# Mutations in a minibinder against a Heteroderinae BTB domain-containing protein

The target is a BTB domain-containing protein from Heteroderinae.

Target sequence: MSKSDSLGGRMKRLLGTGDGADVHFLVEEGDEQELLPAHTQILMASSDVFEAMFRFDARNAKVAGAAGTVKEVKPVEVPDVEVGAFKTMLAFIYADDLRGLNGENAIAVLCAANKYDVDGLVKACVDFPKAKLSNVFIALVQARFLGKE

Starting binder: SSKKEVAEEWIKLMRESLKKVDIAKKVGAKDLLKLYIMDRMFRMVEEGFDPKDYPGIDKVIKKFVRKMLEAKTVEELEKVLKDTKKDLEKLL

Predicted structure:
């Protein structure tokens, strides 16, 4: 048996491999773009925005499947969301994984979570400073920059 | 680092922070924006952009730090960022 045979571990592996992906996101950040495979049923379960998006697409796929149009693989465009932030949002959706969240990226992740109405992630980002903005950290800022002892 | 390089790096911090104001206002993420700023401040000092090396810059940054810590809203923080950017630009 695998040492990481948890449901979360299996879900992250599914995300990482893209096996059985039925949607691709084209995520653009400046000059960079990345095509990210994903699974509509998982996304719909986690986000009302994705549910609305893919309920329409599921209807279109049913019509397209009846017509035999397997060539129509159009990625979902994701403008104005950083690639790393989108990936962090997907890891949260698939496995409740917040390990990618840090002080430098949390606002970008918040942007992604807000755009796709991933409420748990919005809350996680807003709450993230509670553990980091300790009285000790504030005192260090004051001492280092204001010259107070 | 030179005086110009230090001032420019701190201006960059103000500019990058200002780009985050709109989303921070929308969801009330004042503390998240403050954390971003403070983390970047420490990193910049570690990278050799210490304002204490230059008295003119140091004075501006001390004023900034006091006002940033005191800010109660993202709107107040936005004003502090804009004012500080302007003050730093005068030192170039």
């Amino acid at each position: 048996m695998s040492k990481s045979d948890s449901l979360g571990g299996r879900m992250k592996r599914l995300l990482g491999t893209g096996d059985g992906a039925d949607v691709h996101f084209l995520v653009e950040e400046g000059d960079e773009q990345e095509l990210l495979p994903a699974h509509t049923q998982i996304l719909m379960a986690s986000s009302d925005v994705f549910e609305a998006m893919f309920r329409f697409d599921a209807r279109n796929a049913k019509v397209a499947g009846a017509a035999g149009t397997v060539k129509e693989v159009k990625p979902v465009e994701v403008p104005d969301v950083e690639v790393g932030a989108f990936k962090t949002m997907l890891a949260f959706i698939y496995a409740d994984d917040l390990r990618g969240l840090n002080g430098e990226n949390a606002i970008a992740v918040l942007c992604a979570a807000n755009k796709y109405d991933v409420d748990g992630l919005v809350k996680a980002c807003v709450d993230f400073p509670k553990a980091k903005l300790s009285n000790v950290f504030i005192a260090l800022v004051q001492a280092r920059f204001l010259g107070k002892e | 680092s030179s005086k110009k390089e230090v001032a420019e790096e701190w201006i960059k911090l103000m500019r990058e922070s200002l780009k985050k104001v709109d989303i921070a206002k929308k969801v009330g993420a004042k503390d998240l924006l403050k954390l971003y700023i403070m983390d970047r401040m420490f990193r910049m000092v570690e990278e050799g952009f210490d304002p204490k090396d230059y008295p003119g810059i140091d004075k501006v940054i001390k004023k900034f730090v006091r006002k940033m810590l005191e800010a109660k809203t993202v709107e107040e923080l936005e004003k502090v960022l804009k004012d500080t950017k302007k003050d730093l630009e005068k030192l170039l």

Every structure and effect described here rests on computed prediction rather than measurement.

Design 1. D31L replaces an aspartate in binder helix 2 that lies against target P129 and L133. What it does, basically, is leave predicted binding about as it was. Leucine touches the same pair, so the charge appears dispensable. The starting binder remains the current lead, and only mutations that improve on the lead are carried forward.

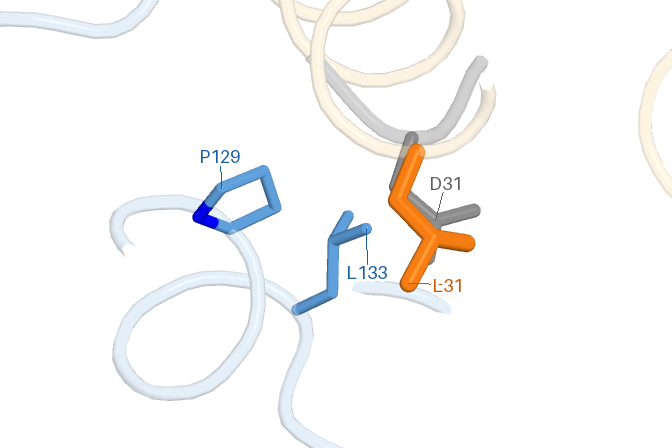
D31L beside target P129 and L133, with the old side chain gray, the new one orange and target residues blue. Only one of the repeated predictions is pictured each time, with dashes for its possible hydrogen bonds; only those that persist from model to model count as bonds in the text.

Design 2. L32F enlarges a helix 2 leucine nestled among target A106, I107, C125 and P129. The predicted outcome is a greatly destabilized complex. The binder cannot be placed reliably, so its new contacts are unknown, but the ring may be too bulky for this site.

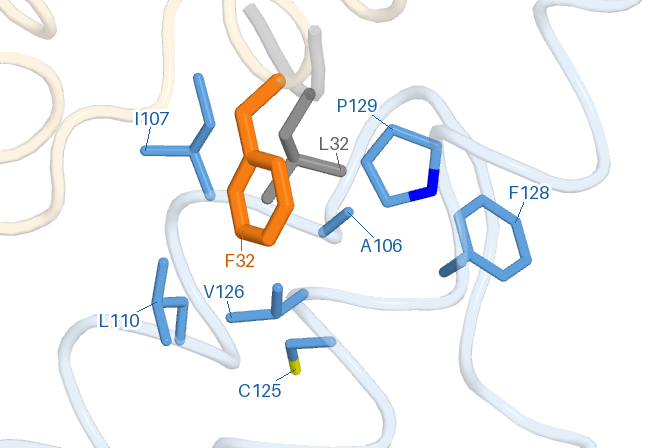
L32F with target A106, I107, C125, P129 and their neighbors.

Design 3. L32Y puts tyrosine in place of that same leucine, next to target A106, I107, C125 and P129. The binder is now expected to bind far less readily. Tyrosine leaves target A106, reaches L110 and hydrogen bonds to the V126 backbone, while binder I23 loses target L110 and N114. Fitting a ring here probably disturbs nearby packing more than the new bond can repay.

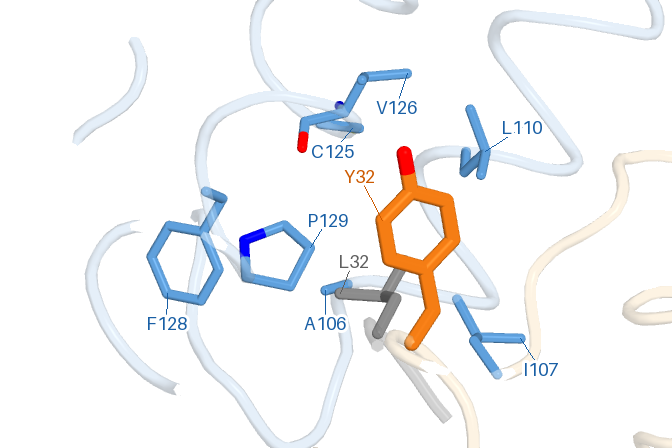
L32Y among target residues including A106, I107, L110 and V126.

Design 4. I61V shortens a helix 3 residue that only grazes target F145. This variant is predicted to be on par with the current lead. Valine makes no lasting target contact, and the lost methyl group presumably contributes little.

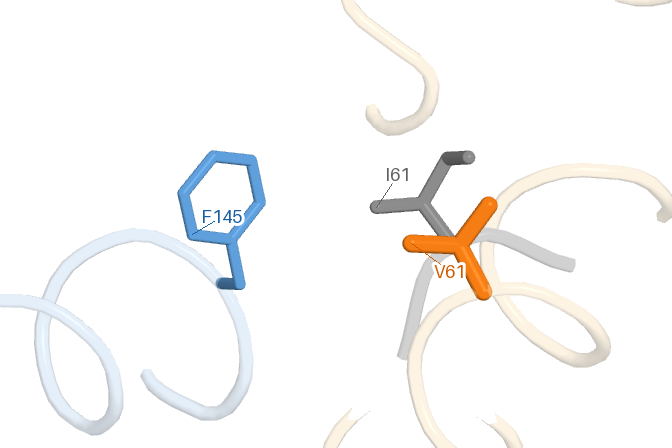
I61V near target F145.

Design 5. M38A trims a helix 2 methionine that rests on target F137, I138 and V141. Its effect is to reduce predicted binding. Of those three, alanine reaches only F137, which likely leaves this hydrophobic patch poorly covered.

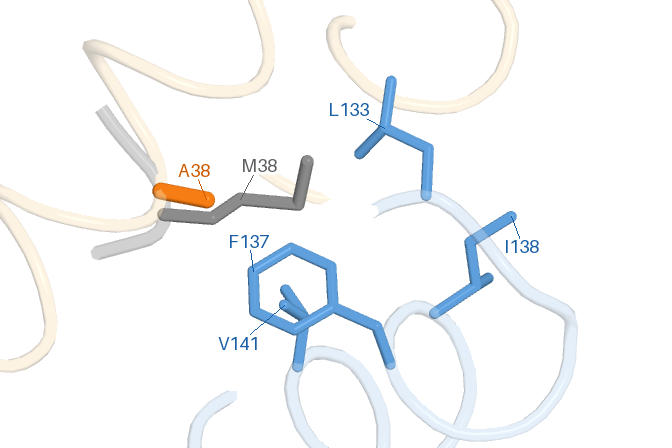
M38A with target L133, F137, I138 and V141.

Design 6. W10F puts a smaller ring in helix 1, where tryptophan touches target F145. The modelled outcome is a complex about as stable as before. Phenylalanine has no steady hold on the target, while binder P51 now meets target F145. Either the tryptophan contact is minor or the new one compensates.

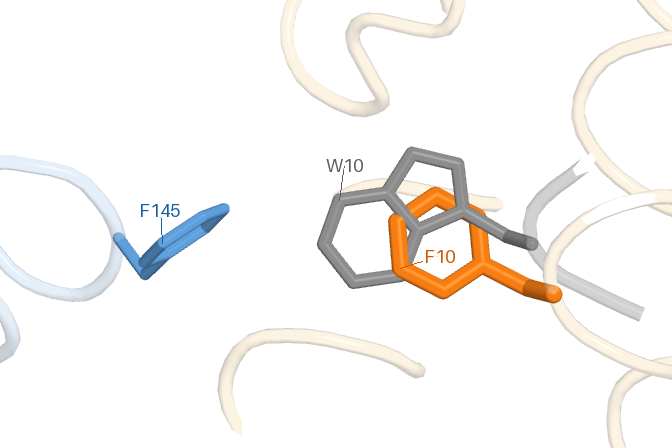
W10F near target F145.

Design 7. D31W swaps the aspartate beside target P129 and L133 for tryptophan. With it, the binder is predicted to bind less readily. The ring keeps both contacts and adds target I138, but binder L35 loses target L133. Since leucine is tolerated here, bulk is a likelier cause than loss of charge.

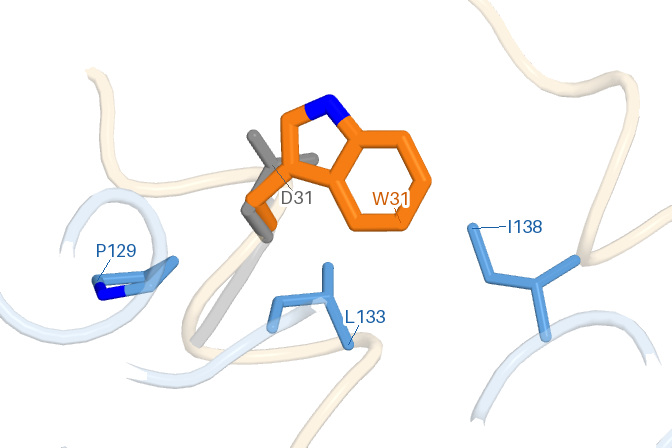
D31W with target P129, L133 and I138.

Design 8. I23W enlarges a helix 1 isoleucine that sits against target L110, C111 and N114. The variant is computed to bind more loosely than the current lead. Tryptophan retains only target C111, and binder L32 loses target C125. The large, flat ring apparently cannot settle where the compact branched chain fits.

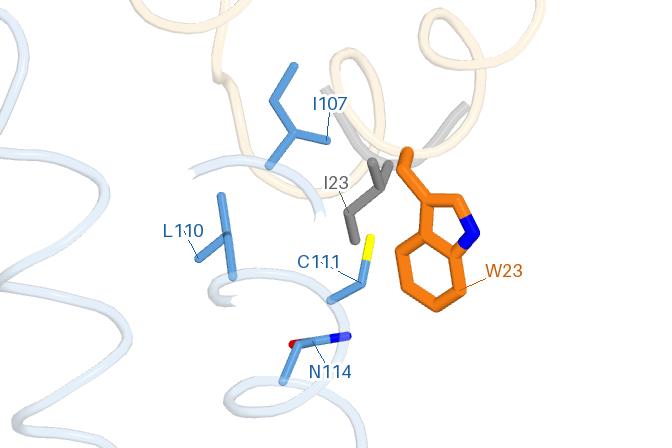
I23W with target I107, L110, C111 and N114.

Design 9. A29R lengthens a binder loop residue that just brushes target L110. What this does is weaken predicted binding. Arginine contacts target V126 and hydrogen bonds to its backbone, but binder I23 slips away from target L110 and N114. As with L32Y, the new bond seems to come at the expense of more useful packing.

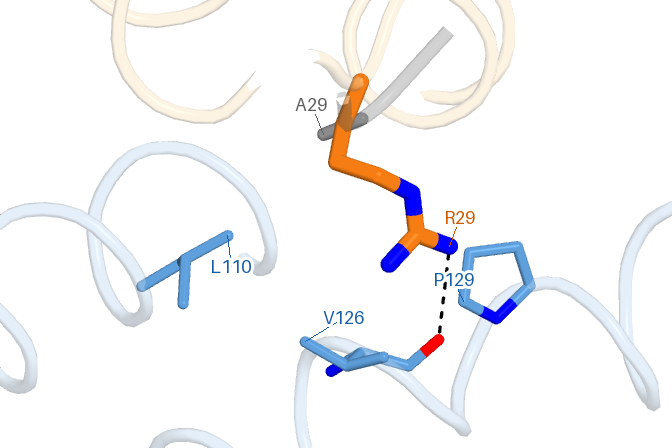
A29R with target L110, V126 and P129.

Design 10. M38K introduces a charge where methionine covers target F137, I138 and V141. The predicted outcome is a less stable complex. Lysine keeps target F137 and V141 but misses I138, and binder F42 loses target F137. Taken with M38A, this suggests that the patch needs a side chain both long and nonpolar.

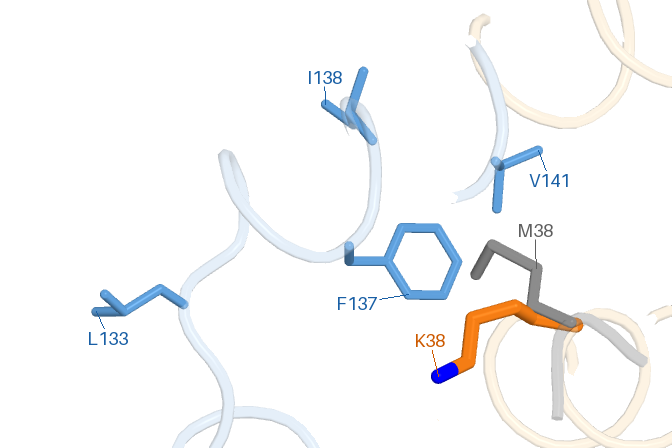
M38K with target L133, F137, I138 and V141.

Design 11. L35K replaces a helix 2 leucine touching target F128, P129, K132 and L133. The binder is expected to bind much as before. Lysine lies along target G103, L133 and F137, and binder K20 gains a salt bridge to target E82. The flexible chain may preserve enough packing by taking a different path.

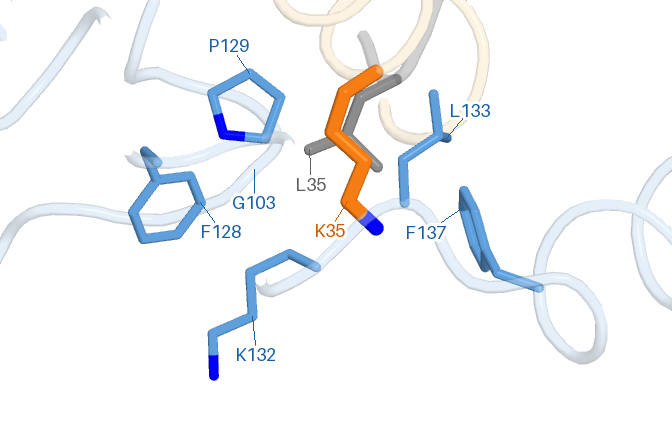
L35K with target G103, F128, P129, K132, L133 and F137.

Design 12. K20H changes a helix 1 lysine that leans on target I107. This variant is predicted to bind more tightly than the current lead. Histidine still contacts target I107, and binder L32 now also reaches target L110. A compact, mostly neutral ring may suit this nonpolar surface better, although the contacts change too little to settle the reason. K20H is carried forward as the current lead.

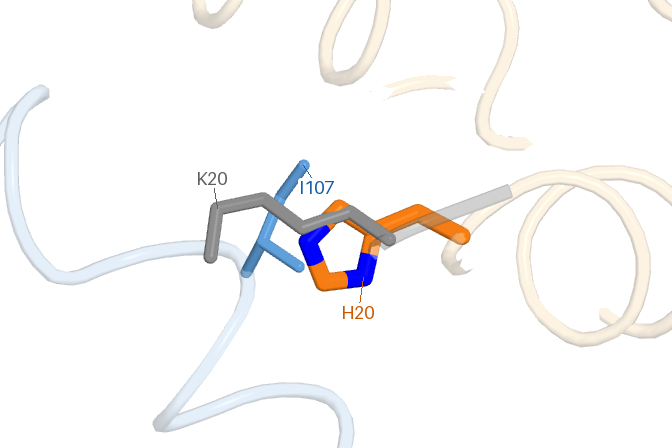
K20H beside target I107.

Design 13. L32S shrinks the leucine that, in the K20H lead, meets target A106, I107, L110, C125 and P129. The computed outcome is a complex of roughly unchanged stability. Serine trades that packing for a hydrogen bond to the target C125 backbone, while binder Y36 and R40 gain contact with target E104. These gains may offset the loss, and the position seems more sensitive to excess size than to polarity.

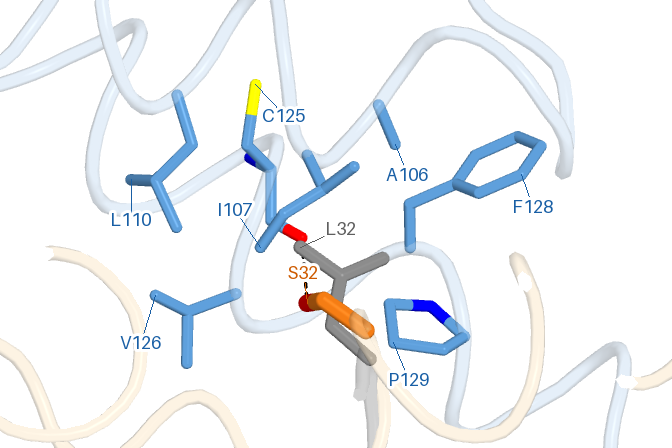
L32S among target residues including A106, I107, L110, C125 and P129.

Design 14. V27F places a ring in helix 1, where valine touches target L110, V122 and V126. The binder is now predicted to bind more readily. Phenylalanine keeps all three and adds target N114, and binder D39 gains a hydrogen bond to the target E104 backbone. The ring probably covers this largely hydrophobic surface more fully, though binder L32 and L35 lose some contacts. The current lead now carries K20H and V27F.

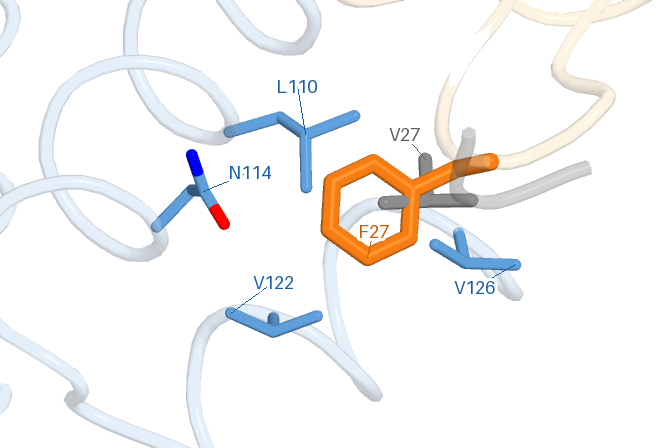
V27F with target L110, N114, V122 and V126.

Design 15. D39K reverses the charge of a helix 2 aspartate that touches target G103 and E104 and bonds to the E104 backbone. Predicted affinity is about level with the current lead. Lysine loses the hydrogen bond but keeps both neighbors and adds target F137. Its positive charge near the target glutamate may compensate, though no salt bridge appears. The lead keeps D39.

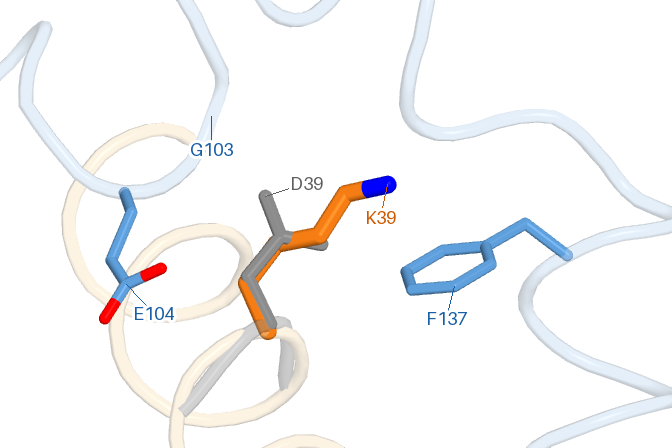
D39K with target G103, E104 and F137.

Design 16. D39L substitutes leucine for the same aspartate beside target G103 and E104. What it does is sharply reduce predicted binding. Leucine touches target G103, E104 and F137, just as lysine does, while binder D31, L32 and L35 lose target L133, L110 and K132 respectively. Lysine also lacks the backbone bond, so that loss alone is no explanation. More likely, this site needs a polar group that stays comfortably hydrated.

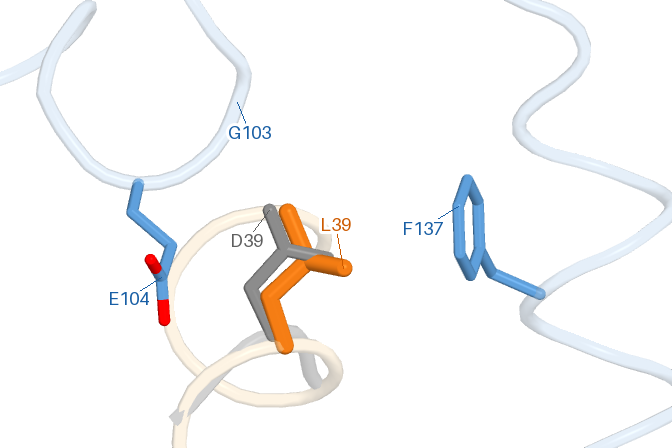
D39L with target G103, E104 and F137.

Design 17. D53E extends a binder loop aspartate that has no persistent target contact. The predicted outcome is an essentially unchanged complex. Glutamate also stays clear of the target, which probably explains the lack of effect, and the mutation is not kept.

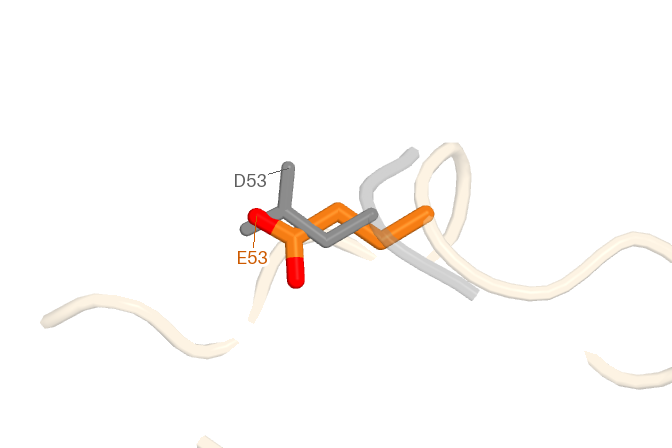
D53E, with no target residue close enough to be drawn.

The best design overall is design 14, carrying K20H and V27F. It is predicted to bind far better than the starting binder, and its interface is modelled with confidence.

Final binder: SSKKEVAEEWIKLMRESLKHVDIAKKFGAKDLLKLYIMDRMFRMVEEGFDPKDYPGIDKVIKKFVRKMLEAKTVEELEKVLKDTKKDLEKLL

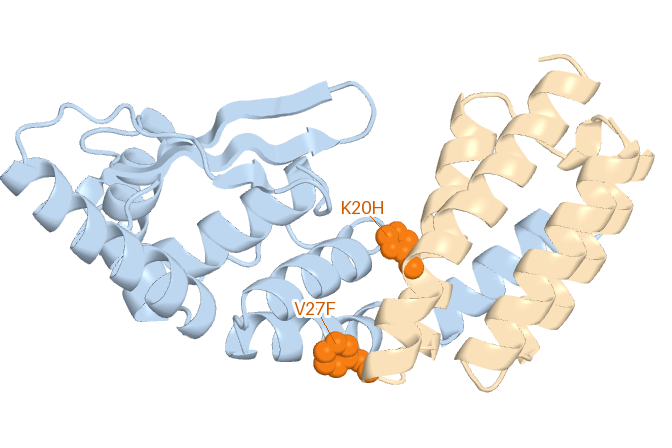
The final complex, with the target pale blue, the binder pale orange and the side chains from K20H and V27F as orange spheres.

The predictions favor closely fitted packing over the target surface formed by I107, L110, C111, N114, V122 and V126. On the binder, that means histidine over lysine at 20, isoleucine over tryptophan at 23 and phenylalanine over valine at 27. Position 32 accepts leucine or serine. Further along helix 2, position 38 does best with long, nonpolar methionine against target F137, I138 and V141, while position 39 accepts either charge beside target E104.

In the final model, binder R40 and R43 form salt bridges with target E104, binder F42 spans target F137, L140, V141, R144 and F145, and helix 3 rests on target Q142, F145 and L146. The importance of these contacts is untested. Binder positions 10, 35, 53 and 61 tolerate the one substitution tried at each, and 31 tolerates leucine.

The predictions argue most strongly against aromatic rings at binder position 32 and leucine at 39, and also against tryptophan at 23 or 31, arginine at 29, and alanine or lysine at 38. They favor added bulk only where it extends a good fit, and a new hydrogen bond is worth judging alongside the packing lost around it.